The target is the BRCT domain of the Arabidopsis thaliana protein At4g02110.

Target sequence: FQDQEHEPKFFIVSGPRSQRNEYQQIIRRLKGKCCRDSHQWSYQATHFIAPEIRRTEKFFAAAASGSWILKTDYVADSKEAGKLLQEEPYEW

Starting nanobody (VHH), numbered sequentially along the chain: QLQLVESGGGLVQAGGSLRLSCTASGSADVMGWFRQGPGKEREFVAVIDVATGITYYVDSVKGRFTISRDNAKNTLYLQMNSLKSEDTAVYYCAARGADSRGIRYWGKGTRVTVSS

Co-folded model of the target and the binder:
């Protein structure tokens, strides 16, 4: 994989279904892509959005593959800003 | 930069065992194994948290595969027992660097072929 700033941003969203749907819609509106909603980790994923840390396959796969592991505030604040924000302040 | 070098792959009969190794050139917080089978996307296999030793395995390998690490050698291992044909894949070592969040470190992979 690459660490270039132009890499497409692919999101996995964790949490209750209604919250996941809401956040996925926000991400898409801001020109991000969402991985298929499933219990399994997706190879394409670059960002893992979670309301809490749980010891799941998706979480551990995201950690081991070097994906961003971010609080849900990332999505909410990006919505208010009208663009996908820098990830670092929102890291768990 | 963190470099990962896998070894130990090969051809083995079903029911057999192999041990994969991955040597890291630098510090990692989390290390893991992924694999890509013929015609499939790369999938998660197992992970170890370097500081705590906590491990996690995908269900299909639980009880058969063991992930471990030798801290002195900075080397990750995957002991694979009771191998099945569906374990045939290229196995990749992956790591999260201590200071390299958002950066993906992957090895080049080592091929495991399980024959029946």
């Amino acid at each position: 994989f690459q660490d270039q700033e132009h890499e497409p941003k692919f999101f996995i969203v964790s949490g209750p279904r209604s919250q996941r749907n809401e956040y996925q819609q926000i991400i898409r509106r801001l020109k991000g892509k969402c991985c298929r909603d499933s219990h399994q980790w997706s190879y394409q994923a670059t960002h893992f959005i979670a309301p809490e840390i749980r010891r799941t396959e998706k979480f551990f796969a995201a950690a081991a593959s070097g994906s961003w592991i971010l609080k849900t505030d990332y999505v909410a604040d990006s919505k208010e800003a009208g663009k996908l924000l820098q990830e670092e302040p929102y890291e768990w | 930069q963190l470099q990962l070098v896998e070894s130990g792959g090969g051809l083995v009969q079903a029911g057999g065992s192999l041990r994969l190794s991955c040597t890291a050139s630098g510090s990692a917080d989390v290390m893991g194994w992924f694999r890509q089978g013929p015609g499939k996307e790369r999938e998660f296999v197992a992970v170890i948290d370097v500081a705590t030793g906590i491990t996690y395995y995908v269900d299909s390998v639980k009880g058969r595969f063991t992930i471990s690490r030798d801290n002195a050698k900075n080397t990750l291992y995957l002991q694979m027992n009771s191998l099945k044909s569906e374990d045939t894949a290229v196995y990749y070592c992956a790591a999260r660097g201590a200071d390299s969040r958002g950066i993906r470190y992957w090895g080049k992979g080592t091929r495991v072929t399980v024959s029946s």

Every structure and effect described here comes from a computer prediction of the complex, not from measurement.

## Step 1: Asp29 and Ile103

Q: Would the Asp29Ala+Ile103Lys variant bind the target better or worse than the starting design?

A: Better, by prediction, and it becomes the working design. Binder position 29 makes no lasting target contact in either form. Ile103 grazes the target's Gly66, and Lys103 grazes both Ser65 and Gly66. Nearby, the binder's Arg96 gains a hydrogen bond to the backbone of target Ala62 and packing against Gly66, while the binder's Gly102 loses its backbone hydrogen bond to that glycine. The loop may settle more favorably, but neither mutation can be credited alone.

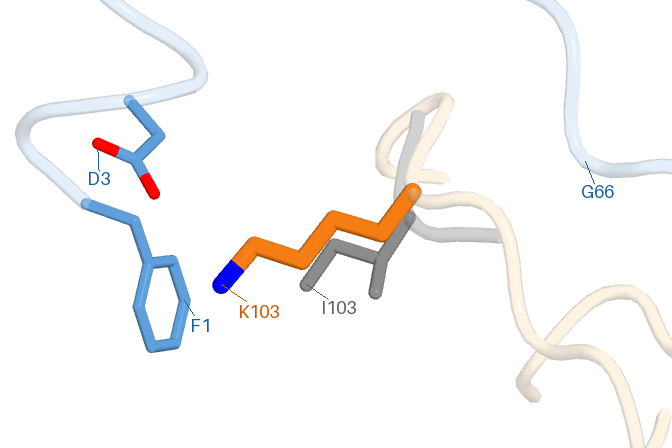
Ile103Lys is shown with target Phe1, Asp3 and Gly66, with the old side chain gray, the new one orange and target residues blue. Here and below, any dashes link polar atoms that lie close in one sampled model; the text goes by what most predictions agree on, which may be fewer bonds.

## Step 2: Arg104

Q: Would Arg104Leu strengthen the binder's grip on the target?

A: No, the predicted grip is far weaker. In the working design, Arg104 donates a hydrogen bond to the backbone of target Tyr43. Leucine's side chain cannot do this, which may be why the variant has no reliable placement on the target.

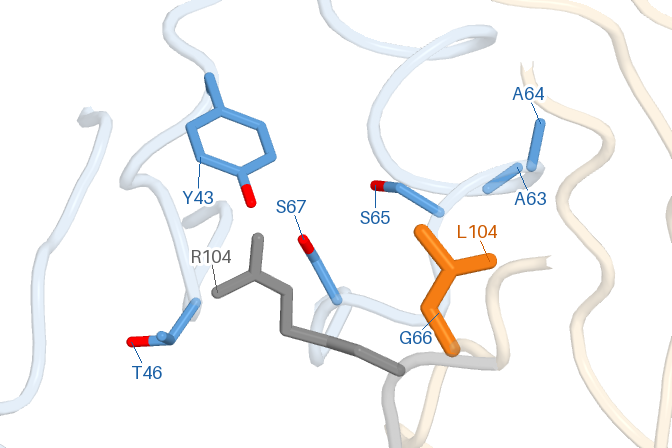
Arg104Leu is laid onto the earlier design's pose, near target Tyr43, Thr46 and Ser65.

## Step 3: Arg101 and Gly102

Q: What would you expect Arg101Gln+Gly102Gln to do to binding, if anything?

A: Probably weaken it greatly. The working design's Arg101 forms a salt bridge with target Glu88, and its Gly102 brushes target Gly66, Ser67 and Trp68. The variant's position is too uncertain to show new contacts. Losing the positive charge is a plausible cause, though this step cannot separate the two mutations.

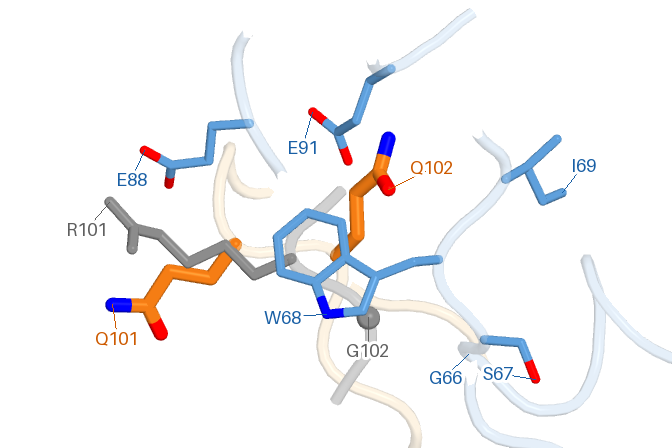
Arg101Gln+Gly102Gln is laid onto the earlier design's pose, near target Trp68, Glu88 and Glu91.

## Step 4: Val30 and Gly32

Q: What's the likely effect of Val30Tyr+Gly32Tyr?

A: Likely a large loss in binding. The binder's Val30 rests against Ala63 and Ala64 of a target helix, and its Gly32 just reaches Ala64. With two tyrosines, no convincing complex emerges. The helix probably lies too close to leave room for both rings.

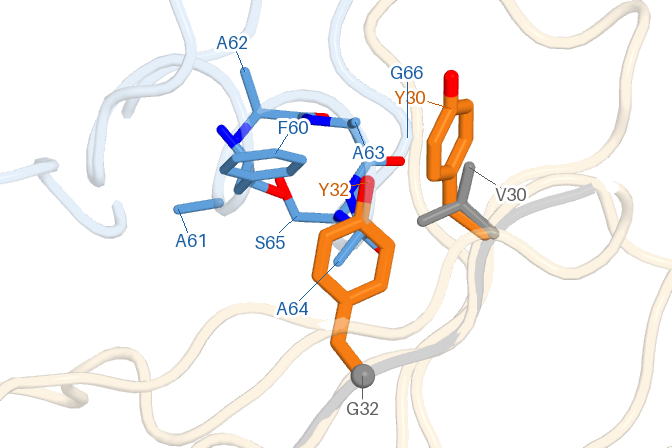
Val30Tyr+Gly32Tyr is laid onto the earlier design's pose, beside target residues Phe60 through Gly66.

## Step 5: Arg101

Q: Would you expect Arg101Ala to loosen the binder's hold?

A: Yes, the predicted hold loosens sharply. Alanine has neither the reach nor the charge for the salt bridge to target Glu88, and the binder no longer docks in a dependable way. This single mutation suggests that the working design relies on the arginine.

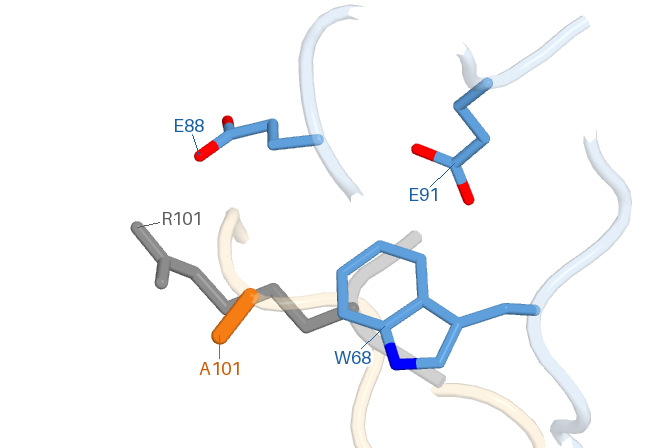
Arg101Ala is shown with target Trp68, Glu88 and Glu91.

## Step 6: Arg96 and Lys103

Q: Would the Arg96Leu+Lys103Tyr variant bind better or worse than the working design?

A: Far worse, according to the prediction. The binder's Arg96 hydrogen-bonds to the backbone of target Ala62, Ala63 and Ser67 and lies against Ala63 and Gly66, whereas its Lys103 only skims the target. The variant cannot be placed with confidence. Leucine's inability to make those bonds is a likely reason, but the tyrosine may contribute.

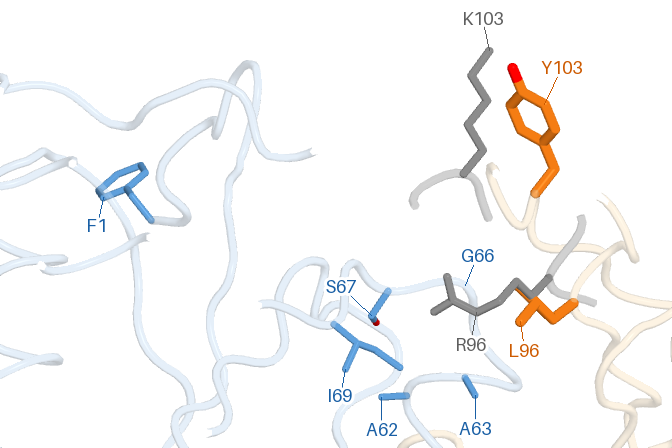
Arg96Leu+Lys103Tyr is shown with target Ala62, Ala63, Gly66 and Ser67.

## Step 7: Ser100

Q: Would Ser100Gly strengthen the grip on the target?

A: No, predicted binding stays roughly where it was. The binder's Ser100 has only glancing contact with target Trp68 and Glu91, and glycine keeps a light touch on Glu91. The hydroxyl seems to add little, and the working design keeps its serine.

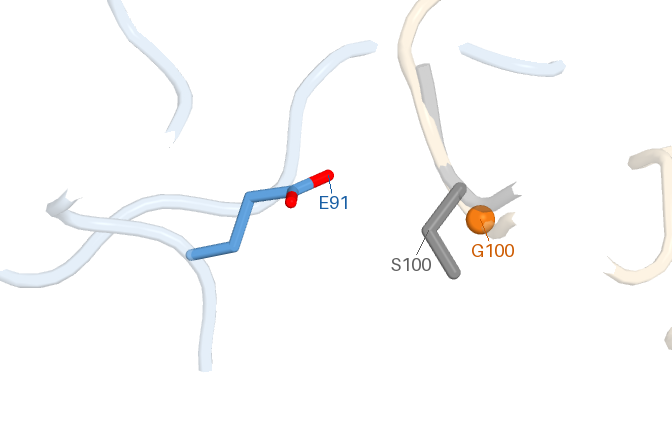
Ser100Gly is shown with target Glu91.

## Step 8: Val30

Q: What, if anything, would you expect Val30Ala to do to binding strength?

A: Probably weaken it. The binder's valine fits against target Ala63 and Ala64, while alanine scarcely reaches Ala63. Because those target side chains are so short, the binder probably has to supply the nonpolar bulk that closes the gap.

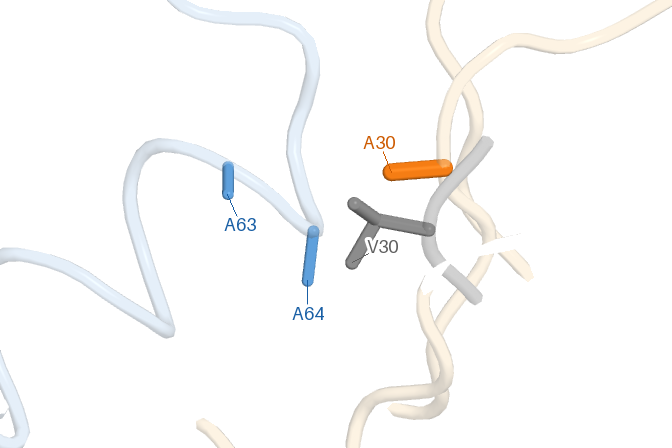
Val30Ala is shown with target Ala63 and Ala64.

## Step 9: Gly32

Q: What effect is Gly32Ser likely to have?

A: A large loss in binding is likely. The binder's Gly32 lightly meets target Ala64, and with serine there is no trustworthy bound arrangement. Even a small side chain may crowd the helix or disturb the nanobody's own structure. Either reading also fits the tyrosine variant in step 4.

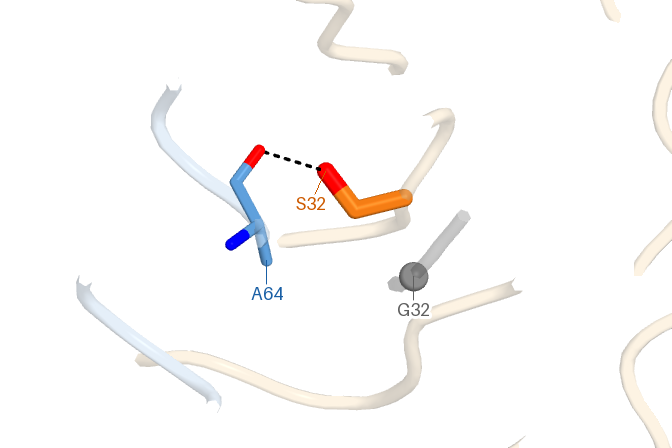
Gly32Ser is shown with target Ala64.

## Step 10: Arg96

Q: Would you expect Arg96Lys to loosen the hold on the target?

A: Yes, the modelled hold loosens. Lysine still lies against target Gly66, but loses the packing on Ala63 and the hydrogen bonds to the backbone of Ala62, Ala63 and Ser67. Charge alone appears insufficient here. Arginine's broad, flat guanidinium group can reach several backbone oxygens in a way that lysine's single amine may not.

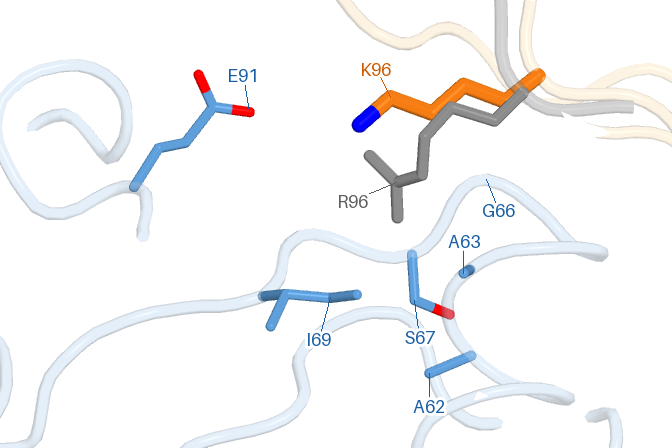
Arg96Lys is shown with target Ala62, Ala63, Gly66 and Ser67.

## Step 11: Arg101 and Lys103

Q: Would Arg101Ile+Lys103His bind better or worse than the working design?

A: It is predicted to bind far worse. Isoleucine cannot keep the salt bridge to target Glu88, and histidine replaces a lysine that only grazes target Ser65 and Gly66. Where the variant sits is unclear. The result agrees with steps 3 and 5, which also remove the binder's Arg101, although the histidine's share is unknown.

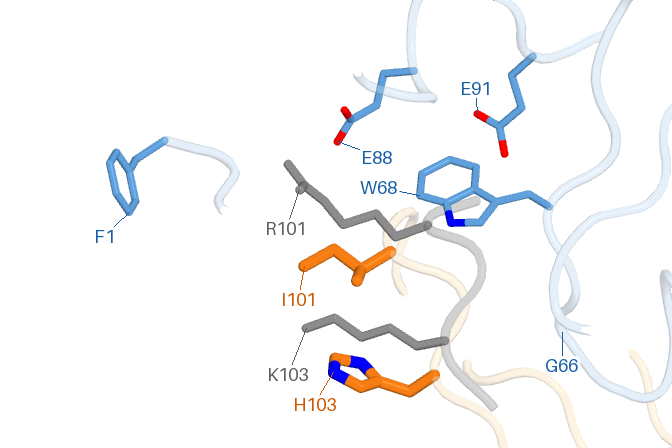
Arg101Ile+Lys103His is shown with target Gly66, Trp68, Glu88 and Glu91.

## Step 12: Ala94

Q: Would Ala94Thr give the binder a stronger grip?

A: No, the computed grip weakens greatly. The binder's Ala94 makes only faint contact with target Ala64 and Ser65, and the threonine variant finds no clear seat. Such light contacts do not explain the loss, though a branched side chain may simply lack room.

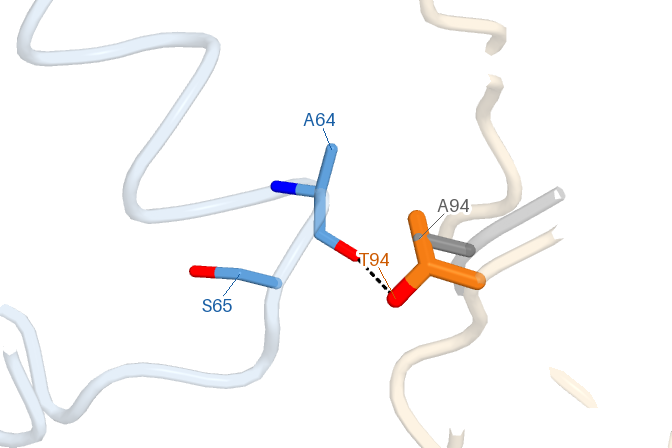
Ala94Thr is shown with target Ala64 and Ser65.

## Step 13: Ala95

Q: What would you expect Ala95Ile to do to the strength of binding?

A: Probably weaken it severely. The binder's Ala95 shares a backbone-to-backbone hydrogen bond with target Ala64, and the variant yields no reliable complex. Isoleucine has the same backbone groups, so its bulk may be keeping the two chains from approaching closely enough to use them.

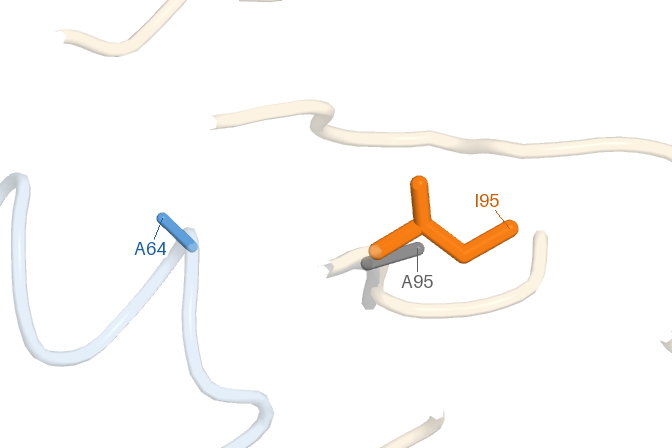
Ala95Ile is shown with target Ala64.

## Step 14: Tyr56

Q: Would you expect Tyr56Ala to loosen this binder's hold?

A: Yes, it is expected to loosen a great deal. The binder's Tyr56 lies across target Thr56, Glu57 and Phe60, around the start of the helix. Alanine cannot cover the same surface as an aromatic ring, which probably explains why the variant's docking becomes uncertain.

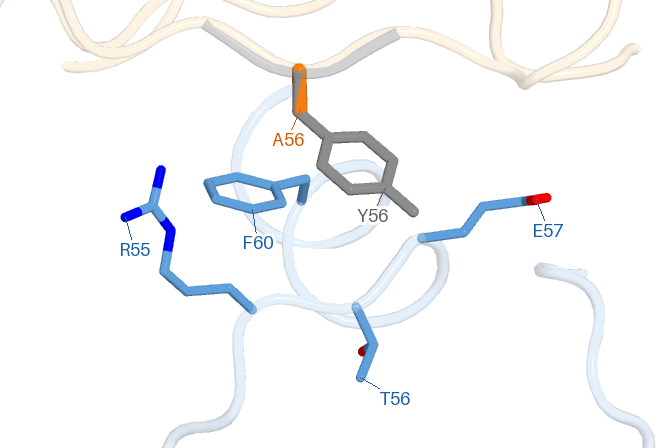
Tyr56Ala is laid onto the earlier design's pose, near target Arg55, Thr56, Glu57 and Phe60.

## Step 15: Arg104

Q: Would you expect Arg104Lys to loosen the hold on the target?

A: No, the predicted hold tightens, and the mutation joins those of step 1 in the working design. Arginine hydrogen-bonds to the backbone of target Tyr43. Lysine instead bonds to the backbone of target Ala45 and Ser65, bonds to Ser67 and rests against Thr46. Its compact amine seems to fit well among the oxygens of this site. Together with the leucine in step 2, this points to a need for a hydrogen-bond donor of suitable shape.

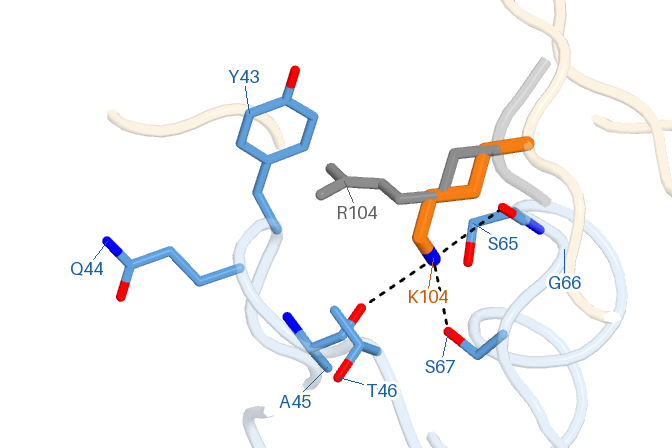
Arg104Lys is shown with target Tyr43, Ala45, Thr46, Ser65 and Ser67.

## Step 16: Gly102

Q: Would the Gly102His variant bind better or worse than the working design?

A: Better in the prediction, so it is carried forward. The binder's glycine only brushes target Gly66, Ser67 and Trp68, whereas histidine packs against Trp68 and hydrogen-bonds to Glu91. A polar ring suits this pairing of aromatic and acidic neighbors. The binder's Phe34 loses its packing against target Ser65, apparently a smaller cost.

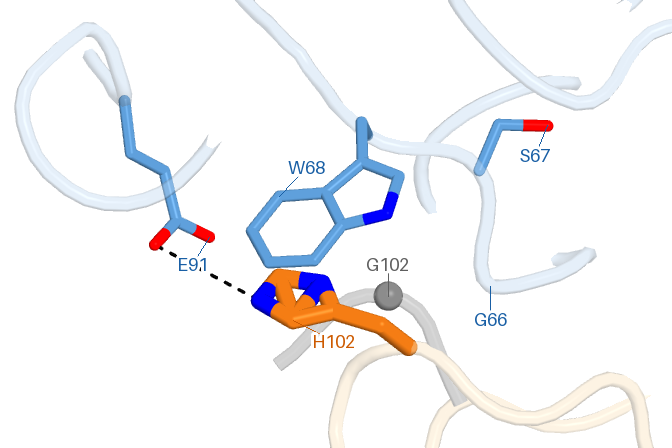
Gly102His is shown with target Gly66, Ser67, Trp68 and Glu91.

## Step 17: His102

Q: Would His102Trp strengthen how the binder grips the target?

A: No, it weakens the predicted grip, and histidine stays. Tryptophan still meets target Trp68 but loses the hydrogen bond to Glu91. The binder's Lys104 also loses its bonds to target Ser67 and the Ser65 backbone. The larger ring may shift the loop enough to disturb these polar contacts.

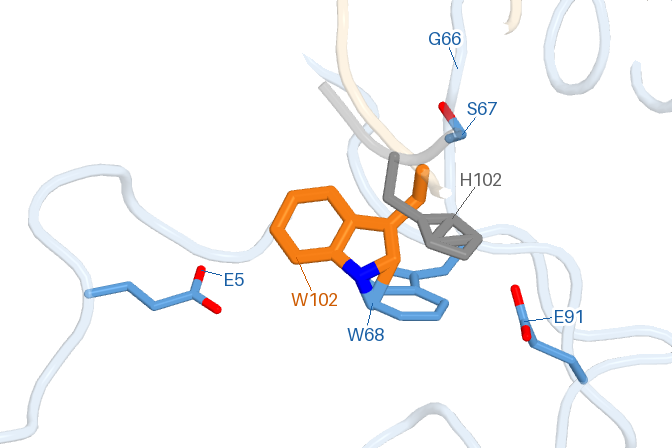
His102Trp is shown with target Gly66, Ser67, Trp68 and Glu91.

## The resulting design

The best design overall carries Asp29Ala+Gly102His+Ile103Lys+Arg104Lys. It is predicted to bind far better than the starting design, with moderate confidence in the modelled interface.

Final sequence: QLQLVESGGGLVQAGGSLRLSCTASGSAAVMGWFRQGPGKEREFVAVIDVATGITYYVDSVKGRFTISRDNAKNTLYLQMNSLKSEDTAVYYCAARGADSRHKKYWGKGTRVTVSS

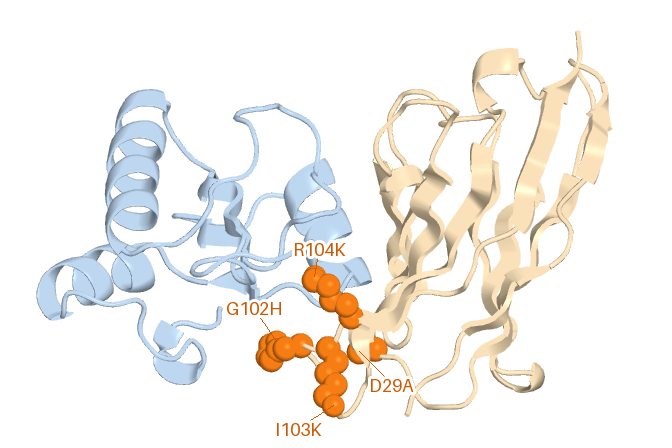
The whole final complex is shown with the target pale blue, the binder pale orange and the side chains that differ from the start as orange spheres.

## What this target wants from a binder

The predictions favor a close, largely nonpolar fit along the target helix from Glu57 to Ser65. On the binder, that means an aromatic Tyr56 and a branched Val30, both of which fare worse as alanine. They also favor small residues at binder Gly32, Ala94 and Ala95, beside target Ala64. The binder's Phe34, Phe44, Val47 and Trp106 add packing on the helix, and its Phe34, Arg42 and Trp106 cover the target loop containing Trp41 and Tyr43, though none of these is tested by mutation.

Around the end of the helix, the predictions favor specific hydrogen-bond donors on the binder: arginine at 96 and lysine at 104 for the target's backbone oxygens, and histidine at 102 for target Trp68 and Glu91. They also favor keeping the binder's Arg101, since every variant lacking it fares far worse, although its salt bridge is not among the final design's main contacts.

The changes to avoid, by these predictions, are added bulk at binder positions 32, 94 and 95, trimmed side chains at 30 and 56, leucine at 104 and tryptophan at 102. Arginine and lysine should not be treated as interchangeable, since the same swap lowers predicted binding at 96 and raises it at 104.